A binder for serine O-acetyltransferase from Clostridium perfringens faces a chemically mixed surface. At the site considered here, greasy side chains on strands lie beside loops rich in proline and charged residues. An antibody Fv must cover the nonpolar patches without leaving buried polar groups unpaired.

Target: MNRLKYKYGYEISSNAKIGEGFYIGHLGPIIINPKAKLGKNINISSGVTIGQQNRVDKKGYPTICDNVWIGANAIIVGNINIGKNVLIAPGAYINFDVPDNSIVIGNPGIVKENKKATDGYLQYKI

Starting design: VH: QVQLVQSGAEVKKPGASVKVSCKASGYTRTSYTIHWVRQAPGQGLEWMGRIATSQGNIKYAPRLQDRVTMTRDTSTSTVYMELSSLRSEDTAVYYCASDSVSADYWGQGTTVTVSS VL: DVVMTQSPLSLPVTLGQPASISCKSSQSLVDEFGLIDLNWFQQRPGQSPRRLIYQNDDRSPGVPDRFSGSGSGTDFTLKISRVEAEDVGVYYCLQDSIQESLFGQGTRLEIK

This is the structural model for those sequences.
Amino acid sequence: MNRLKYKYGYEISSNAKIGEGFYIGHLGPIIINPKAKLGKNINISSGVTIGQQNRVDKKGYPTICDNVWIGANAIIVGNINIGKNVLIAPGAYINFDVPDNSIVIGNPGIVKENKKATDGYLQYKI
Amino acid sequence: QVQLVQSGAEVKKPGASVKVSCKASGYTRTSYTIHWVRQAPGQGLEWMGRIATSQGNIKYAPRLQDRVTMTRDTSTSTVYMELSSLRSEDTAVYYCASDSVSADYWGQGTTVTVSS
Amino acid sequence: DVVMTQSPLSLPVTLGQPASISCKSSQSLVDEFGLIDLNWFQQRPGQSPRRLIYQNDDRSPGVPDRFSGSGSGTDFTLKISRVEAEDVGVYYCLQDSIQESLFGQGTRLEIK
Repeated sequence: MNRLKYKYGYEISSNAKIGEGFYIGHLGPIIINPKAKLGKNINISSGVTIGQQNRVDKKGYPTICDNVWIGANAIIVGNINIGKNVLIAPGAYINFDVPDNSIVIGNPGIVKENKKATDGYLQYKI
Repeated sequence: QVQLVQSGAEVKKPGASVKVSCKASGYTRTSYTIHWVRQAPGQGLEWMGRIATSQGNIKYAPRLQDRVTMTRDTSTSTVYMELSSLRSEDTAVYYCASDSVSADYWGQGTTVTVSS
Repeated sequence: DVVMTQSPLSLPVTLGQPASISCKSSQSLVDEFGLIDLNWFQQRPGQSPRRLIYQNDDRSPGVPDRFSGSGSGTDFTLKISRVEAEDVGVYYCLQDSIQESLFGQGTRLEIK
């Protein structure tokens, strides 16, 4: 991790729990809080922050389930659950739970349920 | 089960305002999106706007944006729609509806009558 | 300035026969993620509307399989393979994007 941090701007703690099939699609800064939990087949673009929230009912760190594609510059914060088969559009801001089979767009994010949310997006899916 | 219960019928004069409430129950999370839709007598459905309860993401229909205000009270799980400068053509049934396609939750409707 | 246009506006159908309702958008409803923000609603007499179809061709839970949605780009169709008595009502298409939502004018389905 330290070589990747200095060369590519990745800040991913060795303590982060990240499942199989993790894929980074582009060079650039990525920040994943060490207490966040990421499932299988998580694809991340540059500029993504998966971070802590300190306010009352969302205090804590995200849990992200399997088969999630996270677009460039998306921000995911707080004690929230991101379900399975979720596409997070570039630039989306998410501090709320996202159900399975969804596309999240905008800042603040709006959820659009879709059974084919990640079709054609996930690289090296296991 | 999610349930959306709206406030009762209203009779208003032209130029007044009306505020319709929509109370949600049965949600296990505090972040959800409520749409407001109205239907004038004998007419089709007209989308008025939406409010997401988390960060206050609000979008109004362009034709109504100068007269409609949507607010929320997360402590009571209630959203409100207020329409000002009422006209006779605002006479309609006003619905709130959930933004969940997996379970279609609509309020019972609130009849607003604007008469001189 | 998206406009949703339904046809026909009135649709008398013989019981047991198929029905088809068209909805046309002035702009494409397919975005770069393949999201098709086209929905179909049914409003039975005296009832609140209910969603039949979302994302162009996905049936909502509890909707009979005689209802199907199809289409692409700007042209969309709701089909009822065999019309039943409980299908009487008004049908609306809805474009539902993050920027705005727009209903078509409605199609009144009646048994003749």

Every structure and binding outcome here is computed, not measured. Numbering is sequential along each chain. Binder residues are marked VH or VL, and unmarked residues belong to the target.

## Variant 1

The substitutions are VH N57M, VH S102D and VL L35I. VH N57 (CDR-H2) lies against P108 and I110 and hydrogen-bonds to the P108 backbone. VH S102 (CDR-H3) grazes E113, while VL L35 (CDR-L1) rests on I103, K112 and N114.

For this trio, predicted binding is about steady, so the start remains the working design. Methionine keeps both neighbours but loses the hydrogen bond, aspartate finds no lasting partner, and isoleucine only skims the surface. A new salt bridge from VH R29 to E113 may help offset the losses.

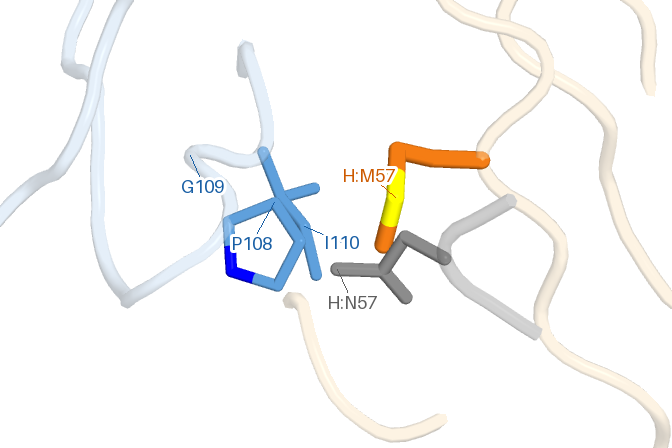
VH N57M near target P108, G109 and I110, with the old side chain gray, the new one orange and target residues blue. Throughout, dashed lines are the polar contacts of just the one model drawn; the text goes by what most predictions agree on, which may be fewer bonds.

## Variant 2

Next come VH R29F, VL E32R and VL Q55R. VH R29 (CDR-H1) brushes D97 and P99, VL E32 (CDR-L1) brushes Y121, and VL Q55 (CDR-L2) hydrogen-bonds to N114.

Following these substitutions, the Fv is predicted to bind far more weakly, and they are dropped. No reliable complex emerges. Making VL more positive near a lysine-rich stretch of target could cause repulsion.

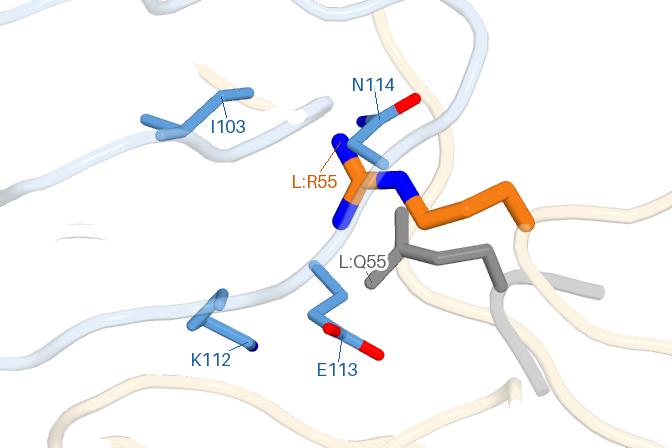
VL Q55R near target I103, K112, E113 and N114.

## Variant 3

VH N57Y replaces the asparagine bonded to the P108 backbone, and VH V101H (CDR-H3) replaces a valine resting on E113.

Introduced into the working design, the pair produces a large predicted loss in binding and is discarded. The Fv cannot be placed with confidence. Either ring may fit its position poorly, but their effects cannot be separated.

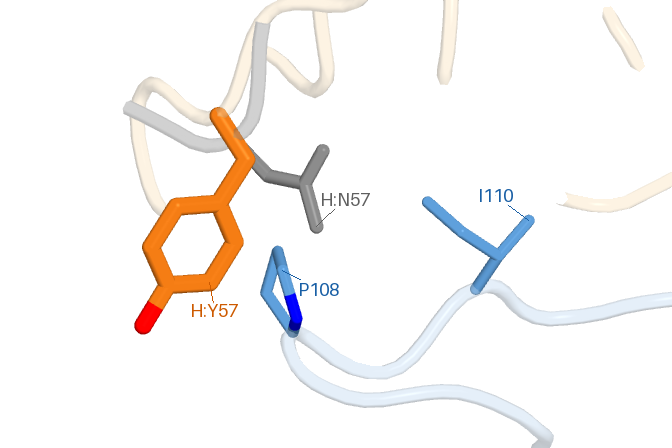
VH N57Y near target P108 and I110.

## Variant 4

VH S100T adds a methyl group to a CDR-H3 serine that grazes E113. VL L35T shortens the leucine lying over I103, K112 and N114.

Predicted binding is far worse than that of the working design, which stands. With no dependable model of the complex, contacts cannot explain why such modest changes cost so much.

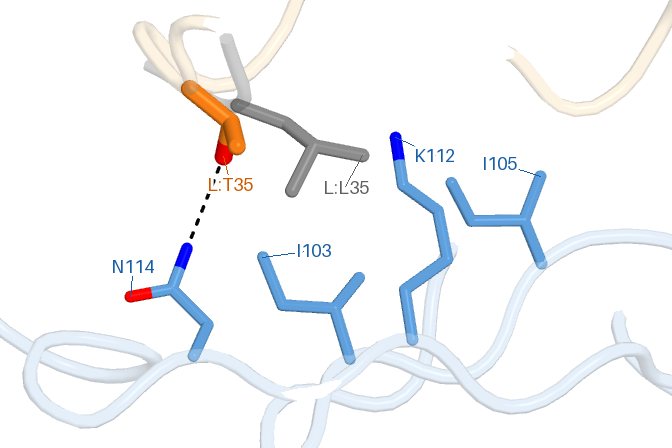
VL L35T near target I103, I105, K112 and N114.

## Variant 5

VH S54A removes a CDR-H2 hydroxyl at the edge of F96. VL F33Y adds one to the CDR-L1 ring covering L87, A89, P90 and Y121.

The predicted outcome is a gain, and this becomes the working design. Alanine still only grazes F96, while tyrosine trades Y121 for I105. VH S31 and VH Q55 gain hydrogen bonds to the backbones of D97 and G109, respectively. The Fv may sit more snugly, though neither substitution can claim sole credit.

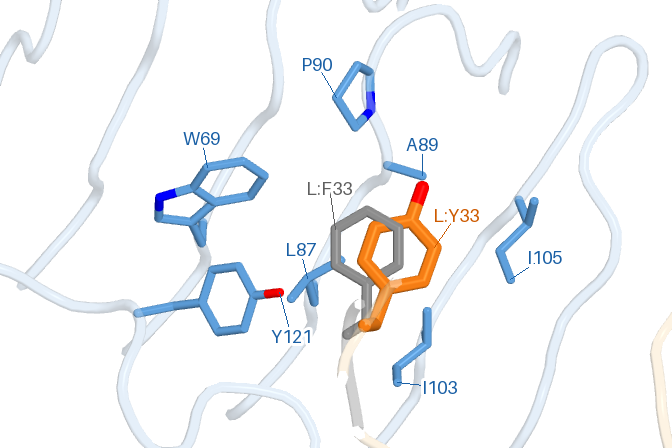
VL F33Y near target W69, L87, A89, P90, I103, I105 and Y121.

## Variant 6

VL S97Y and VL I98M both alter CDR-L3. The serine brushes K112, and the isoleucine nestles against I105 and I110.

Computed binding after the change is weaker, so neither is kept. Tyrosine makes no stable contact, and methionine leaves both target isoleucines, merely brushing K112. A compact, branched side chain probably suits this nonpolar patch better than a flexible one.

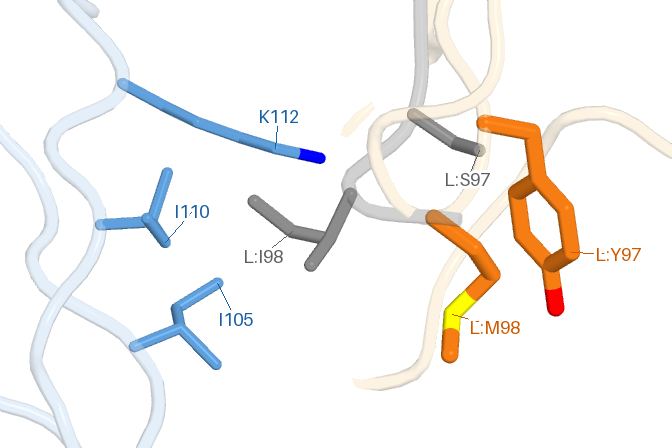
VL I98M and VL S97Y near target I105, I110 and K112.

## Variant 7

VH Q55N shortens a CDR-H2 glutamine that touches F96 and P108 and hydrogen-bonds to the G109 backbone. It is paired with VL L35T, at a leucine now touching I103 and N114.

For this pair, modelled binding is roughly steady, and the working design stays. Asparagine gives up F96 but retains P108 and the backbone bond. Threonine exchanges packing for a hydrogen bond to N114. It is evidently tolerable here, so the loss in variant 4 may reflect VH S100T or the earlier background.

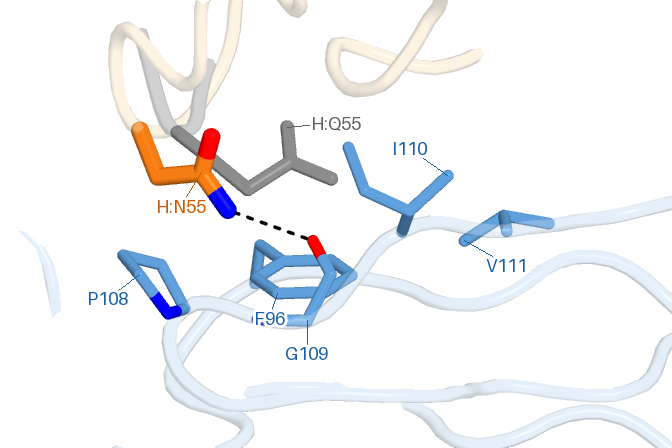
VH Q55N near target F96, P108, G109, I110 and V111.

## Variant 8

VH A52F enlarges a CDR-H2 alanine that scarcely reaches I110. VH V101L lengthens the valine on E113.

Following these substitutions, the Fv is predicted to bind more strongly, and both are carried forward. Phenylalanine spreads across F96, G109, I110 and V111, plausibly filling vacant hydrophobic space. Leucine touches target N101, E113, N114 and K115, and its backbone hydrogen-bonds to E113. Together they apparently outweigh the loss of VL Y33's contacts with A89 and P90.

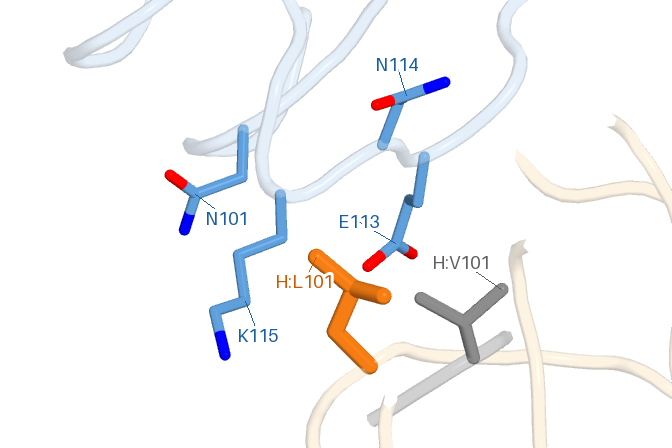
VH V101L near target N101, E113, N114 and K115.

## Variant 9

VH Q55N returns, at a glutamine that now also hydrogen-bonds to N95. Alongside it, VL D58S (CDR-L2) replaces an aspartate salt-bridged to K115.

In the working design, the pair produces a predicted gain in binding and is adopted. Asparagine holds P108 and the G109 backbone but releases N95 and F96, and serine has no consistent partner. These contacts do not explain the gain, although exposed salt bridges often contribute little because water competes for both charges.

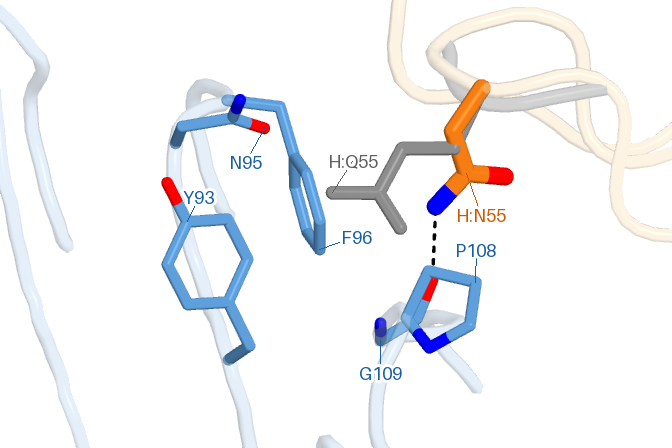
VH Q55N near target Y93, N95, F96, P108 and G109.

## Variant 10

This variant combines VH F52Y, VH S100H and VL L35E. The phenylalanine spans F96 and G109 to V111, the serine grazes E113, and the leucine now leans on K116.

Expected binding is far worse than that of the working design, and all three are rejected. Tyrosine loses G109 and I110, histidine still only grazes E113, and glutamate touches K116 without forming a salt bridge. VH S31 also loses F96 and D97. A hydroxyl at VH 52 may disturb the hydrophobic fit, though the other substitutions could contribute.

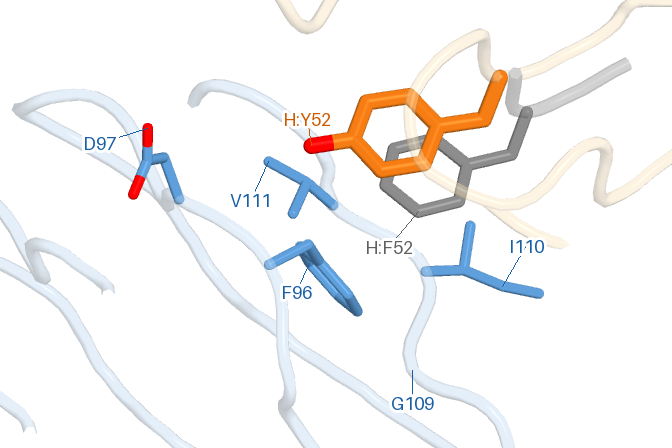
VH F52Y near target F96, D97, G109, I110 and V111.

## Variant 11

VL L35F replaces the leucine against K116, and VL Y54L replaces a framework tyrosine against K115.

Relative to the working design, the predicted outcome is a large loss, so the pair is set aside. The Fv docks differently, with VL F35 on Y93 and N107 and VL L54 on P108. Reshaping both side chains may spoil the original fit along the lysines.

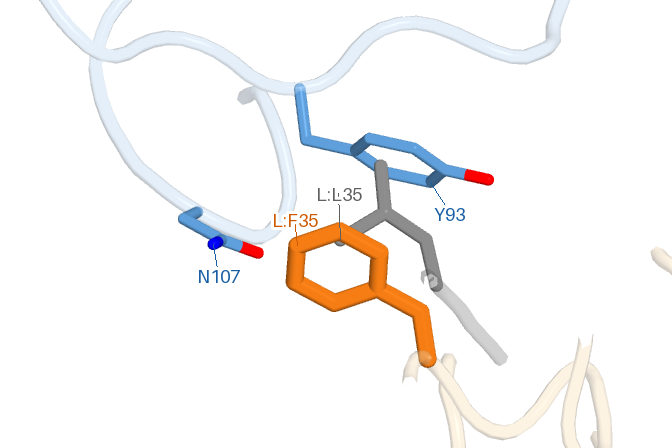
VL L35F near target Y93 and N107.

## Variant 12

The substitutions are VH F52I, VL Y33V and VL I98R. VH F52 covers the patch around F96, VL Y33 touches L87 and I105, and VL I98 touches I110 and K112.

Predicted binding afterwards is much weaker, and none is retained. No convincing arrangement is found. Losing both rings likely reduces hydrophobic coverage, while arginine would bring positive charge toward K112.

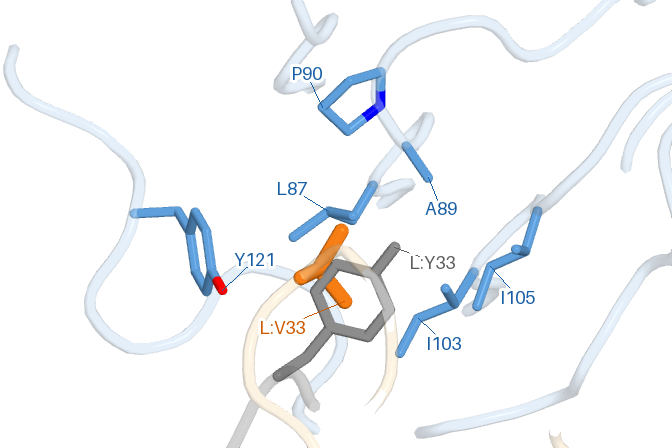
VL Y33V near target L87, A89, P90, I103, I105 and Y121.

## Variant 13

VH A54Y enlarges an alanine now resting on F96. VL I98D puts a charge in place of the isoleucine against I110 and K112.

For this pair, computed binding is far lower, leaving the working design unchanged. Tyrosine keeps F96 and hydrogen-bonds to the N95 backbone. Aspartate, however, lies against I105 instead of pairing with K112. Stripping water from a carboxylate beside a nonpolar residue is a plausible cost.

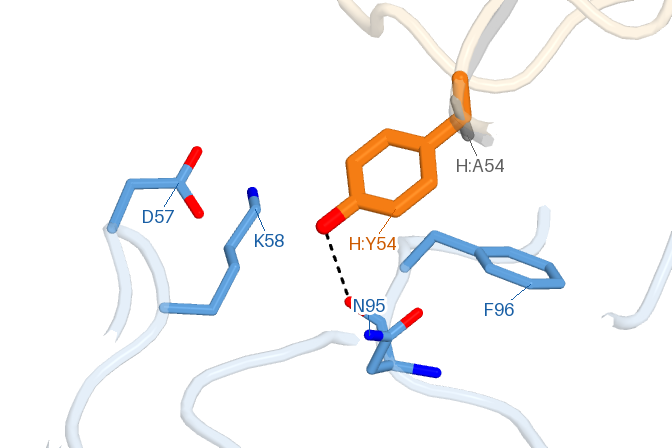
VH A54Y near target D57, K58, N95 and F96.

## Variant 14

VH L101N makes the leucine on E113 and N114 polar, while VL Y33V removes the ring on L87 and I105.

Following these changes, the Fv is predicted to bind far more weakly, and both are abandoned. Its placement is uncertain, but each substitution sheds nonpolar surface that probably helps seat it.

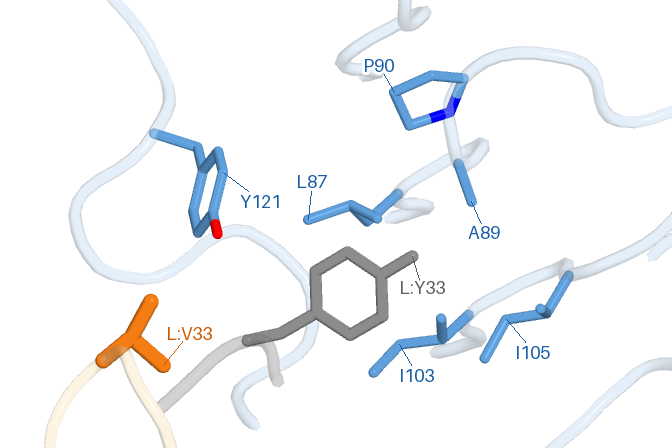
VL Y33V near target L87, A89, P90, I103, I105 and Y121.

## Variant 15

VH G56A (CDR-H2) joins VL L35T and VL I36A (both CDR-L1). The leucine touches K116, while the glycine and isoleucine have no regular target partner.

Introduced into the working design, these produce a predicted gain in binding and are kept. VH A56 stays out of contact, and VL A36 grazes K112. The backbones of VL T35 and VL E32 now hydrogen-bond to K112 and Y121, respectively. Smaller side chains may let CDR-L1 settle closer, though no single substitution is shown to be responsible.

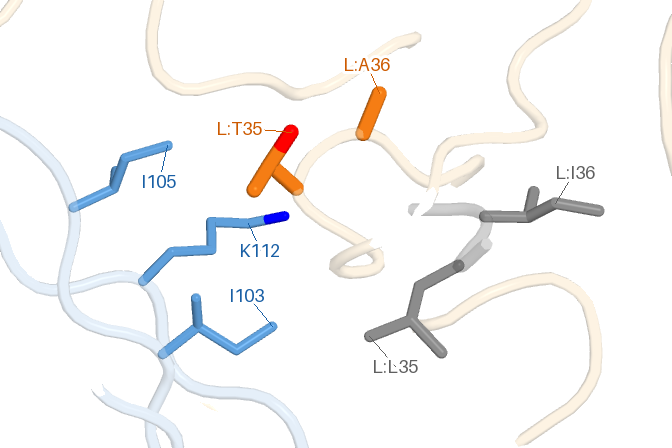
VL L35T and VL I36A near target I103, I105 and K112.

## What this target wants

Variant 15 is the best design overall, with a confidently modelled interface and far better predicted binding than the start. It carries VH A52F, S54A, Q55N, G56A and V101L, plus VL F33Y, L35T, I36A and D58S.

Final design: VH: QVQLVQSGAEVKKPGASVKVSCKASGYTRTSYTIHWVRQAPGQGLEWMGRIFTANANIKYAPRLQDRVTMTRDTSTSTVYMELSSLRSEDTAVYYCASDSLSADYWGQGTTVTVSS VL: DVVMTQSPLSLPVTLGQPASISCKSSQSLVDEYGTADLNWFQQRPGQSPRRLIYQNDSRSPGVPDRFSGSGSGTDFTLKISRVEAEDVGVYYCLQDSIQESLFGQGTRLEIK

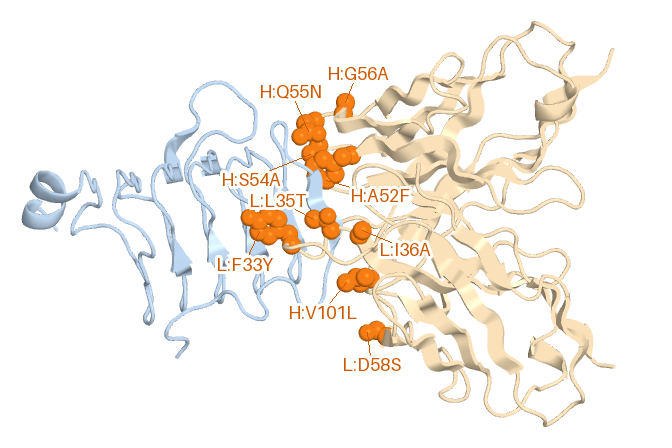
The whole final complex, with the target pale blue, the binder pale orange and side chains that differ from the start as orange spheres.

The predictions favor hydrophobic anchors: phenylalanine at VH 52 over F96, I110 and V111, leucine at VH 101 along E113 to K115, tyrosine at VL 33 over L87, A89 and P90, and isoleucine at VL 98 against I105 and I110.

Around these, they favor compact residues and hydrogen bonds. VH S31, VH N55 and VH N57 engage the target backbone, VL Q55 pairs with N114, and threonine fits at VL 35. Charge has a place where it finds a partner, as VH R29 does with E113 and VL D37 with K112.

They disfavor shrinking the aromatic anchors, adding polarity at VH 52 or VH 101, placing charge at VL 98, and adding arginines to VL near the target's lysines. Each warning comes from combined substitutions, so it is an inference about the individual position.